# Reading a binding site through one arginine

## R86 and its surroundings

What would you place beside an arginine that sits in the middle of a binding site? Here it is R86, on a helix of the target, a putative pre-16S rRNA nuclease from the Terrabacteria group (the sequence may be one domain of it). Helix residues R43, L47, C50, A51, R79, D83 and E87 lie around it, and a loop, G88 to P91, runs alongside.

The binder is an antibody Fv. H: marks its heavy chain and L: its light chain; residues without a prefix belong to the target. Numbering simply runs along each chain as shown.

No laboratory has tested any of this: the structures are modelled, and each effect is called from how a prediction model rates the interface.

Target: MSKILGLDLGTKTLGIAISNVDATFAVAYENYVFPPYYYKKARAHVLAICAKENISEIALGYPLNTDGTVGERAKSAERFRDDLLREGSPPIVLVNETYTTLAATEELERLGYKKEQIKAQIDAVAAKYILETYLERKRSNERK

Starting design: VH: QVQLVQSGAELKKPGSSVKVSCKASGYTSIFYTFNWVKQAPGQGLEWIGRISGNWAITHYNQDFKDKATLTVDKSTNTAYMELSSLRSEDTAVYYCARTDALYANDWGQGTLVTVSS VL: DIQMTQSPSTLSASVGDRVTITCKASENIGDYLSWYQQKPGKAPKLLIYGADDLQTGVPSRFSGSGSGTDFTLTISSLQPDDFATYYCGQYYSSPETFGQGTKVEVK

The predicted pose of the binder on its target:
Amino acid sequence: MSKILGLDLGTKTLGIAISNVDATFAVAYENYVFPPYYYKKARAHVLAICAKENISEIALGYPLNTDGTVGERAKSAERFRDDLLREGSPPIVLVNETYTTLAATEELERLGYKKEQIKAQIDAVAAKYILETYLERKRSNERK
Amino acid sequence: QVQLVQSGAELKKPGSSVKVSCKASGYTSIFYTFNWVKQAPGQGLEWIGRISGNWAITHYNQDFKDKATLTVDKSTNTAYMELSSLRSEDTAVYYCARTDALYANDWGQGTLVTVSS
Amino acid sequence: DIQMTQSPSTLSASVGDRVTITCKASENIGDYLSWYQQKPGKAPKLLIYGADDLQTGVPSRFSGSGSGTDFTLTISSLQPDDFATYYCGQYYSSPETFGQGTKVEVK
């Protein structure tokens, strides 16, 4: 049994979430800060977590523009996936995440978090939503 | 340092198949890929595809998708390339090469496959 | 597919010469470019990756430059061991592709 990792890639932060061993729920894991655009450091960190936590699969956020087109953020995610795969990572699935930051913000506000706390946690919570989206898709396919 | 040792030269008839092995040793990372490259006599280099060592994730050059099948045995750290329906233009030296997060690109010694009637 | 075009195809040089080989990509590949050296009967050897990063153990007389579509390999002072064929290769997108090679031979 192996865990699944959820990722939300920014230009200087990487939101990280992780599943339980049975891949039935997700929790926020880390907001990893790296030098702006220095994605090599973010990829090295992902691979280190994959080894440490015995990760079998990665769900990576795919931030399309609101009109559904591939913008610079989505291109960065595609490049990140391709580079990780070239480096021998576990399988990676792209997950549409156009509105996940808004959903994460609303969740934290509902739970009573203040703006400062939301800002510190938002990327990891967005990664949690990305991973939960993927886990629900897997459960739906298994029922069929 | 990582070493890649390939299986020996093969002499084959048209229409047959061949399986080339590439064994990695001296390995310290669980994250790496095997890349396969063709070099026909007197010619340049042509990328066939790659396979990840632990996950068997493949990417193929479309020109080789119906010719080459890549597999890996992670228990022995050995990659395999099978070439099917051999023809005279498949005569070449075939290399395996390793890539990991540090771009430590090591190459096997090459395997000559000769296809002749 | 991204085409890689090297110039020149053959270059005659003497020990001590400054040697320059160029590689052009048919589309922008950023810095996803490697340089390889190959001697007859031997496997290719990685010299440079990321357009300008020298692989461990490669002599400092080798250097790479460029980004986007235009790249250069320079040997500052050619040594007897440097007579070989050189290839550029891109790993920006699949399929990975190589230049046709540049043979550096004794003048």

In the starting model, H:T33, H:R50, L:Y91 and L:E96 all meet R86. H:F31 lies against L47, C50, A51, G88 and P90, while H:W55 covers S56, P90 and P91. Each design below edits the parent sequence, meaning the best design so far.

## Both chains against the helix

Problem: Take H:F31Y/H:T33D in the first heavy loop and H:A101R in the third. Does this design bind the target more tightly or more loosely than the parent sequence?

Solution: Much more loosely, by prediction, so the parent stays. H:F31 covered L47, C50, A51, G88 and P90; H:T33 hydrogen-bonded to R86's backbone and packed against it; H:A101 grazed L47 and E87. The variant has no reliable modelled placement, so its new contacts can't be read. Aspartate's charge is opposite to R86's, so simple charge attraction doesn't explain the drop.

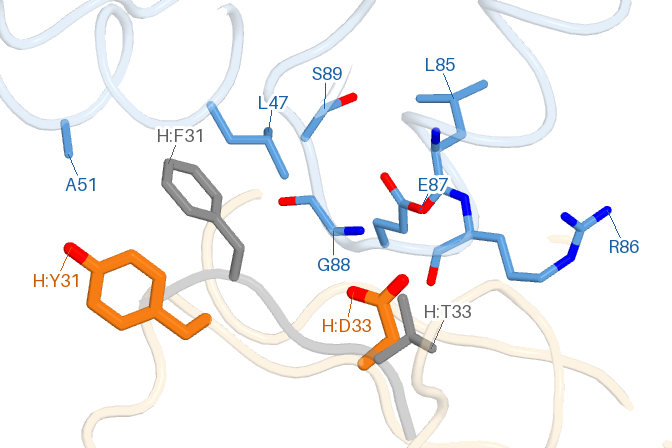
H:F31Y and H:T33D near target residues L47, A51, R86 and G88, with the old side chains gray, the new ones orange and the target blue, the variant laid onto the earlier design's pose. Only one of the repeated predictions is pictured each time, with dashes for its possible hydrogen bonds; the description keeps to bonds found in a majority of the models.

Problem: Now H:Y32F, with L:Y32W and L:Y92H in the first and third light loops. Are these edits likely to be harmful to binding?

Solution: Yes, very harmful, the model predicts, and the parent is unchanged. H:Y32 only grazed E87 and G88. L:Y32 packed on R79 and D83 and hydrogen-bonded to D83, while L:Y92 packed on R79 and bonded to it through its own backbone. No dependable arrangement replaces these. Tryptophan lacks tyrosine's hydroxyl, which may matter beside D83, but three edits share the result.

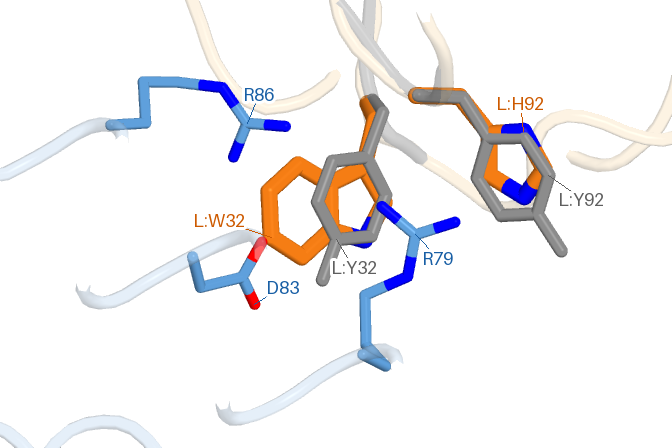
L:Y32W and L:Y92H beside target residues R79, D83 and R86, the variant laid onto the earlier design's pose.

## The proline edge and the light-chain tyrosine

Problem: H:W55 sits in the second heavy loop, against the target's prolines. Is H:W55F expected to keep, gain or lose binding?

Solution: It is predicted to gain binding, and H:F55 enters the parent sequence. Tryptophan packed on S56, P90 and P91; phenylalanine packs on S89, P90 and P91. Both prolines stay covered, and the neighboring serine changes. Perhaps the smaller ring simply fits this edge better.

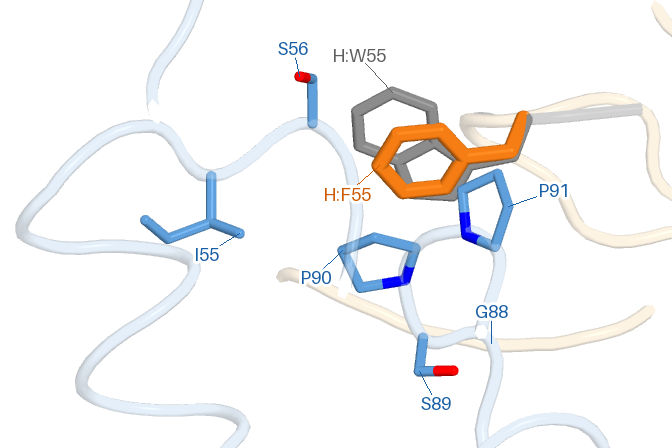
H:W55F against target residues S56, S89, P90 and P91.

Problem: Return to the first light loop, with one edit alone, L:Y32E. Does it render the binder less effective?

Solution: Yes, far less effective in the prediction, so tyrosine stays. L:Y32 packs on R79 and D83 and hydrogen-bonds to D83. With glutamate, the model offers no trustworthy contacts. A likely reason is charge: glutamate and D83 are both negative, and the aromatic ring is gone too.

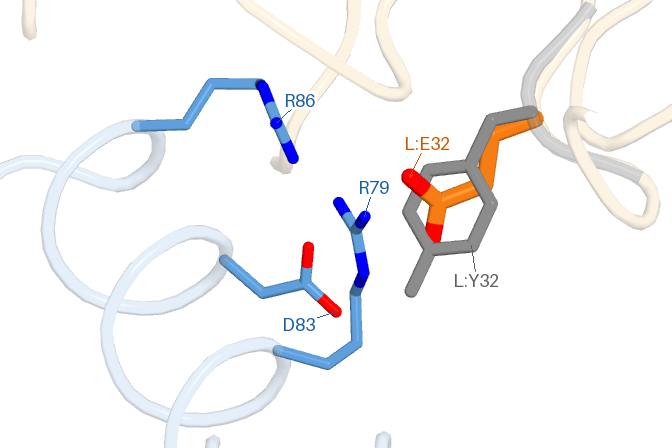
L:Y32E beside target residues R79, D83 and R86, the variant laid onto the earlier design's pose.

Problem: Consider H:T33S with H:G53R and H:F55W, the last restoring the starting tryptophan. Would you expect tighter or looser binding than the parent's?

Solution: Much looser, according to the model; the parent stands. H:S33 keeps the hydrogen bond to R86's backbone but loses the packing on R86. H:R53, like the glycine before it, has no steady contact. H:W55 covers S56, P90 and P91, where H:F55 covered S89, P90 and P91. These modest shifts don't account for so large a fall, and no single edit can be blamed.

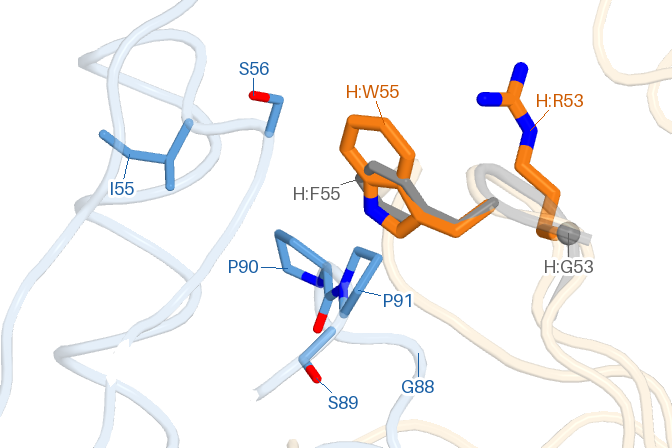
H:F55W and H:G53R near target residues S56, S89, P90 and P91.

Problem: What of H:Y32R joined with H:F55K? Is the pair likely to be harmful?

Solution: Yes, severely harmful by prediction, and neither edit is kept. In the parent, H:Y32 and E87 share a backbone-to-backbone hydrogen bond, and H:F55 packs on S89, P90 and P91. The variant can't be placed with confidence. Lysine brings a charge where a nonpolar ring met prolines, a plausible part of the trouble, though H:Y32R came with it.

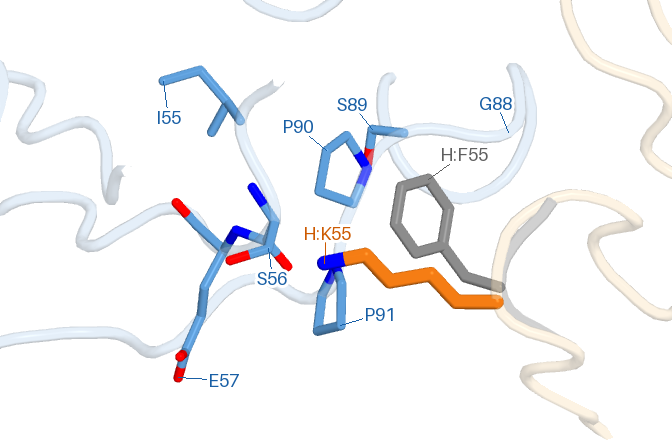
H:F55K near target residues S56, S89, P90 and P91, the variant laid onto the earlier design's pose.

## The third heavy loop and the arginine

Problem: Try H:G53R in the second heavy loop with H:D100S in the third. Will this design keep, gain or lose binding?

Solution: It likely gains binding, and both edits join the parent sequence. H:R53 makes no steady contact, and H:S100, like the aspartate before it, only brushes E87. Nearby, H:L102 now packs on R43. Removing a negative charge from beside E87 may help, but the two edits aren't separated.

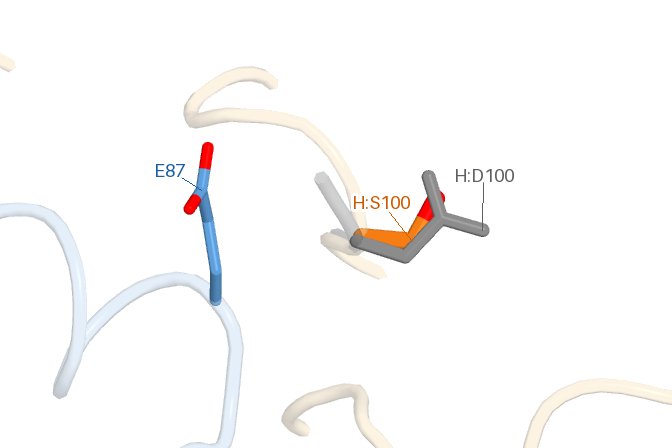
H:D100S beside target residue E87.

Problem: H:R50 lies close to R86, and both are positive. Does H:R50Y, made with H:A101K and L:S94T, render the binder less effective?

Solution: No, more effective in the model's estimate, and all three edits are carried forward. H:Y50 still packs on R86, now without the like charge. H:K101 brushes E87 as the alanine did, and L:T94, like the serine, has no steady contact. Lysine's charge is opposite to E87's, which might contribute, but the trial can't divide the credit.

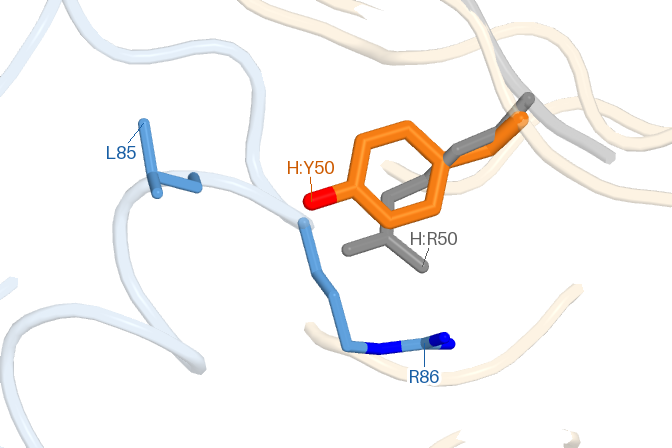
H:R50Y beside target residues L85 and R86.

Problem: Suppose we make H:F31Y, H:L102I and L:Y91Q together. Does the target hold this design more tightly or more loosely?

Solution: Neither; predicted binding is about the same, and the parent remains. H:Y31 gives up L47 but keeps C50, A51 and G88, and its side chain hydrogen-bonds to the backbone of C50 and A51. H:I102 keeps R43, D83 and E87 but loses R86. L:Q91 gains a backbone hydrogen bond to R86, which L:Y91 merely grazed. Gains and losses may offset one another.

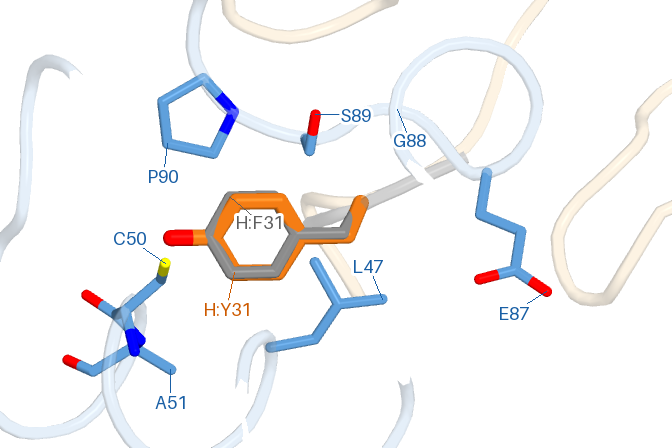
H:F31Y near target residues L47, C50, A51 and G88.

Problem: Pair H:Y32H with L:Y32W, one edit in the first loop of each chain. Is this likely to be harmful?

Solution: Yes, likely harmful, so both tyrosines stay. H:H32 loses the backbone hydrogen bond with E87 and only skims E87 and G88. L:W32 still packs on D83 but loses its hydrogen bond there and its packing on R79. H:L102 also lets go of R43. The lost contacts fit the weaker prediction, without showing which edit matters more.

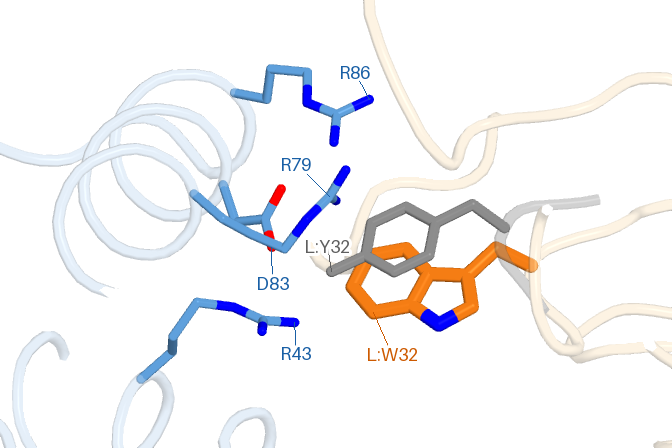
L:Y32W beside target residues R43, R79, D83 and R86.

Problem: Put H:Y50E and H:L102P into the parent sequence. Should we expect binding to be kept, gained or lost?

Solution: Lost, and by a wide margin in the prediction; the parent holds. H:Y50 packed on R86, and H:L102 on R43, D83, R86 and E87. No settled modelled contacts take their place. Glutamate ought to suit R86's charge, so suspicion falls on proline, whose rigid backbone may disturb the loop. That is only an inference from a joint trial.

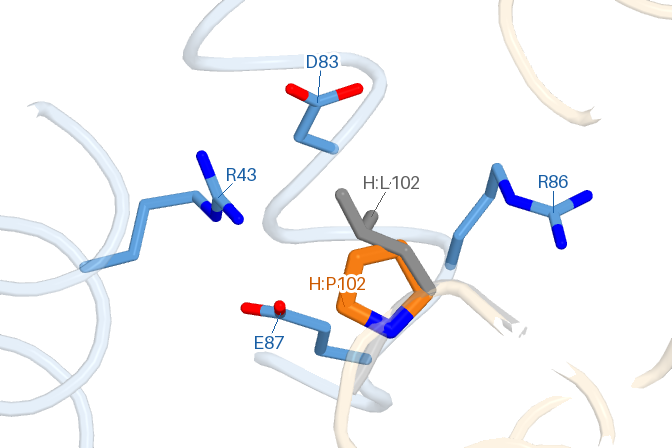
H:L102P near target residues R43, D83, R86 and E87, the variant laid onto the earlier design's pose.

## The third light loop and the proline edge

Problem: L:Y91 merely grazes R86 in the parent. Does L:Y91L, alone, render the binder less effective?

Solution: No; it is predicted to be equally effective, and the tyrosine is retained. Leucine packs on R86 more fully, yet the prediction hardly moves. Perhaps this contact contributes little.

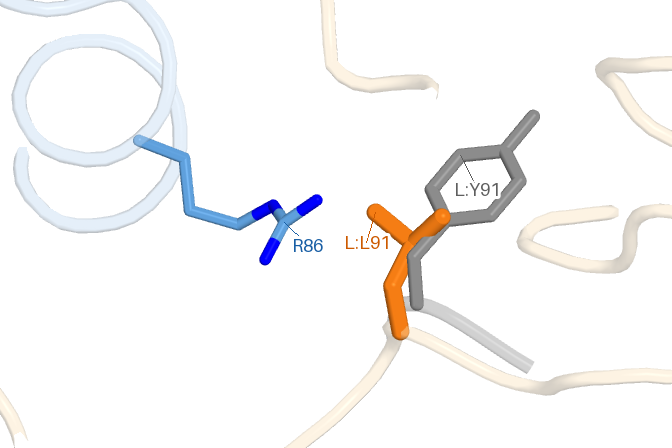
L:Y91L beside target residue R86.

Problem: Back at the prolines, take H:F55V by itself. Tighter or looser than the parent?

Solution: Looser, the model expects, and phenylalanine stays. H:F55 packs on S89, P90 and P91; valine reaches only P91. Valine is smaller and has no aromatic ring, which probably explains the lost coverage.

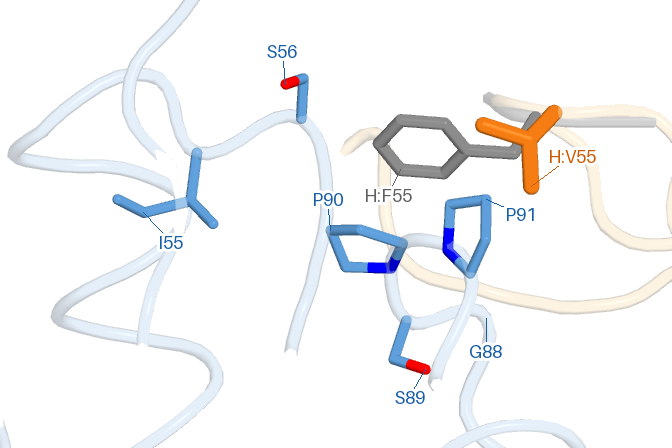
H:F55V near target residues S89, P90 and P91.

Problem: Next, H:N54G with H:F55W, neighbors in the second heavy loop. Is the combination likely to be harmful?

Solution: No, likely neutral, and the parent is kept. Neither asparagine nor glycine at H:54 has a steady contact. H:W55 packs on S89, P90 and P91, just as phenylalanine does, and H:F31 gains P90. An aromatic ring of either size may serve here, though H:N54G could be masking a difference.

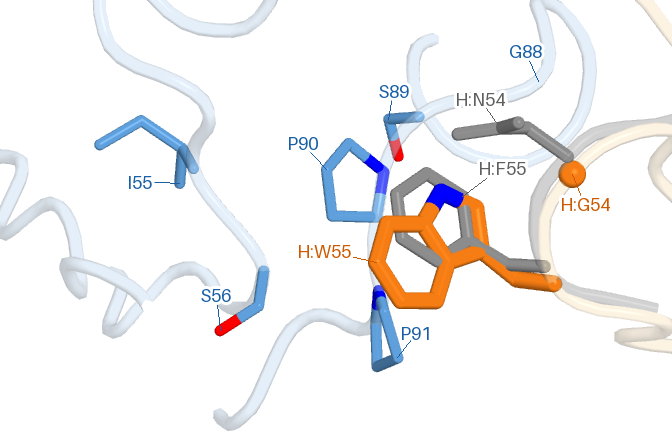
H:F55W and H:N54G near target residues S56, S89, P90 and P91.

## Beside R86 and E87

Problem: H:T33S removes a single methyl group. Tested alone, is it expected to keep, gain or lose binding?

Solution: It likely loses binding, so threonine stays. Serine keeps the side-chain hydrogen bond to R86's backbone but no longer packs on R86. The missing methyl is the natural suspect.

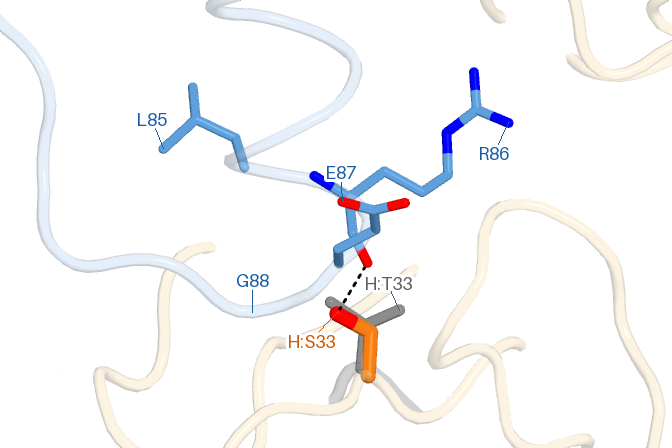
H:T33S beside target residues R86, E87 and G88.

Problem: Do H:S52R, H:S100T and H:L102D, made together, render the binder less effective?

Solution: Yes, drastically less effective by prediction, and the parent is untouched. H:S52 grazed G88, H:S100 grazed E87, and H:L102 packed on R43, D83, R86 and E87. The variant's own contacts can't be modelled reliably. Aspartate lacks leucine's nonpolar bulk, a reasonable suspect among three edits.

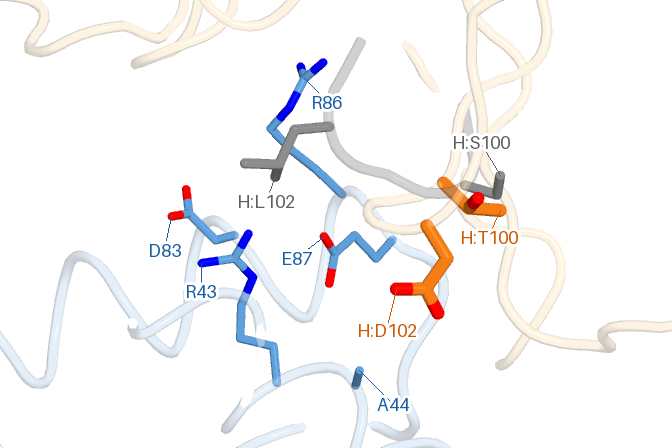
H:L102D and H:S100T near target residues R43, D83, R86 and E87, the variant laid onto the earlier design's pose.

Problem: Finally, H:I30K comes with H:Y50R, which returns arginine to its place beside R86. Is binding tighter or looser?

Solution: Neither; it is predicted to be about as good, and the parent stays. H:R50 packs on R86 as tyrosine does, but with a like charge close by. H:K30 gains packing on A51, which might offset any cost of that charge.

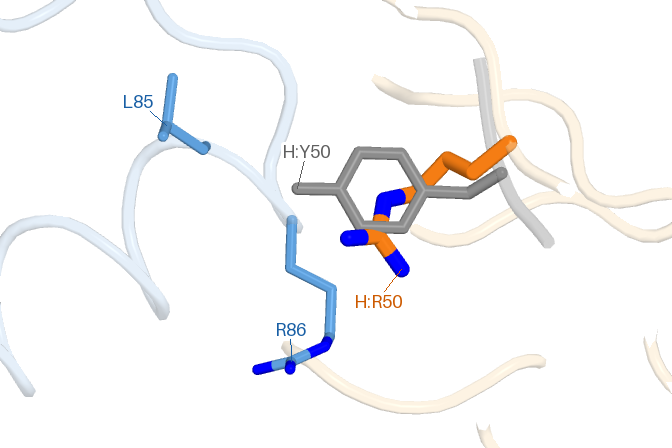
H:Y50R beside target residues L85 and R86.

The best design is therefore the parent sequence that carries H:R50Y, H:G53R, H:W55F, H:D100S, H:A101K and L:S94T. It is predicted to be far better than the start, with a confidently modelled interface.

Final design: VH: QVQLVQSGAELKKPGSSVKVSCKASGYTSIFYTFNWVKQAPGQGLEWIGYISRNFAITHYNQDFKDKATLTVDKSTNTAYMELSSLRSEDTAVYYCARTSKLYANDWGQGTLVTVSS VL: DIQMTQSPSTLSASVGDRVTITCKASENIGDYLSWYQQKPGKAPKLLIYGADDLQTGVPSRFSGSGSGTDFTLTISSLQPDDFATYYCGQYYSTPETFGQGTKVEVK

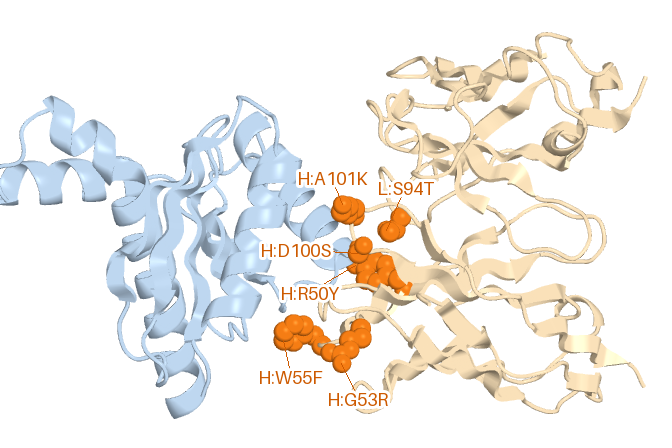
The whole final complex, with the target pale blue, the binder pale orange and the side chains that differ from the start shown as orange spheres.

## What this target wants from a binder

What, then, do the predictions favor? Along S89, P90 and P91, an aromatic side chain at H:55. Phenylalanine serves well; valine alone is worse, and lysine appears only in a failed pair. Against L47, C50, A51 and G88, they favor an aromatic at H:31, with tyrosine tolerated in one combination.

Beside R86, threonine at H:33 earns its place through both a hydrogen bond and packing; even serine costs something. H:50 is less decided: tyrosine arrived in an improving trio, yet arginine came out level when paired with H:I30K. At H:102, a branched nonpolar side chain such as leucine spans R43, D83, R86 and E87. Isoleucine held level in company, while proline and aspartate both appear in steep failures, never alone.

On the light chain, keep tyrosine at L:32 for R79 and D83, and avoid glutamate. L:91 is forgiving. L:Y92's backbone bond to R79 and L:E96's salt bridge with R86 are worth preserving, though L:92 was changed only in company and L:96 never.

The backbone bond between H:Y32 and E87 also looks worth protecting, although every edit there had partners. The gains that came with H:G53R, H:D100S, H:A101K and L:S94T remain shared, and only single edits could divide them.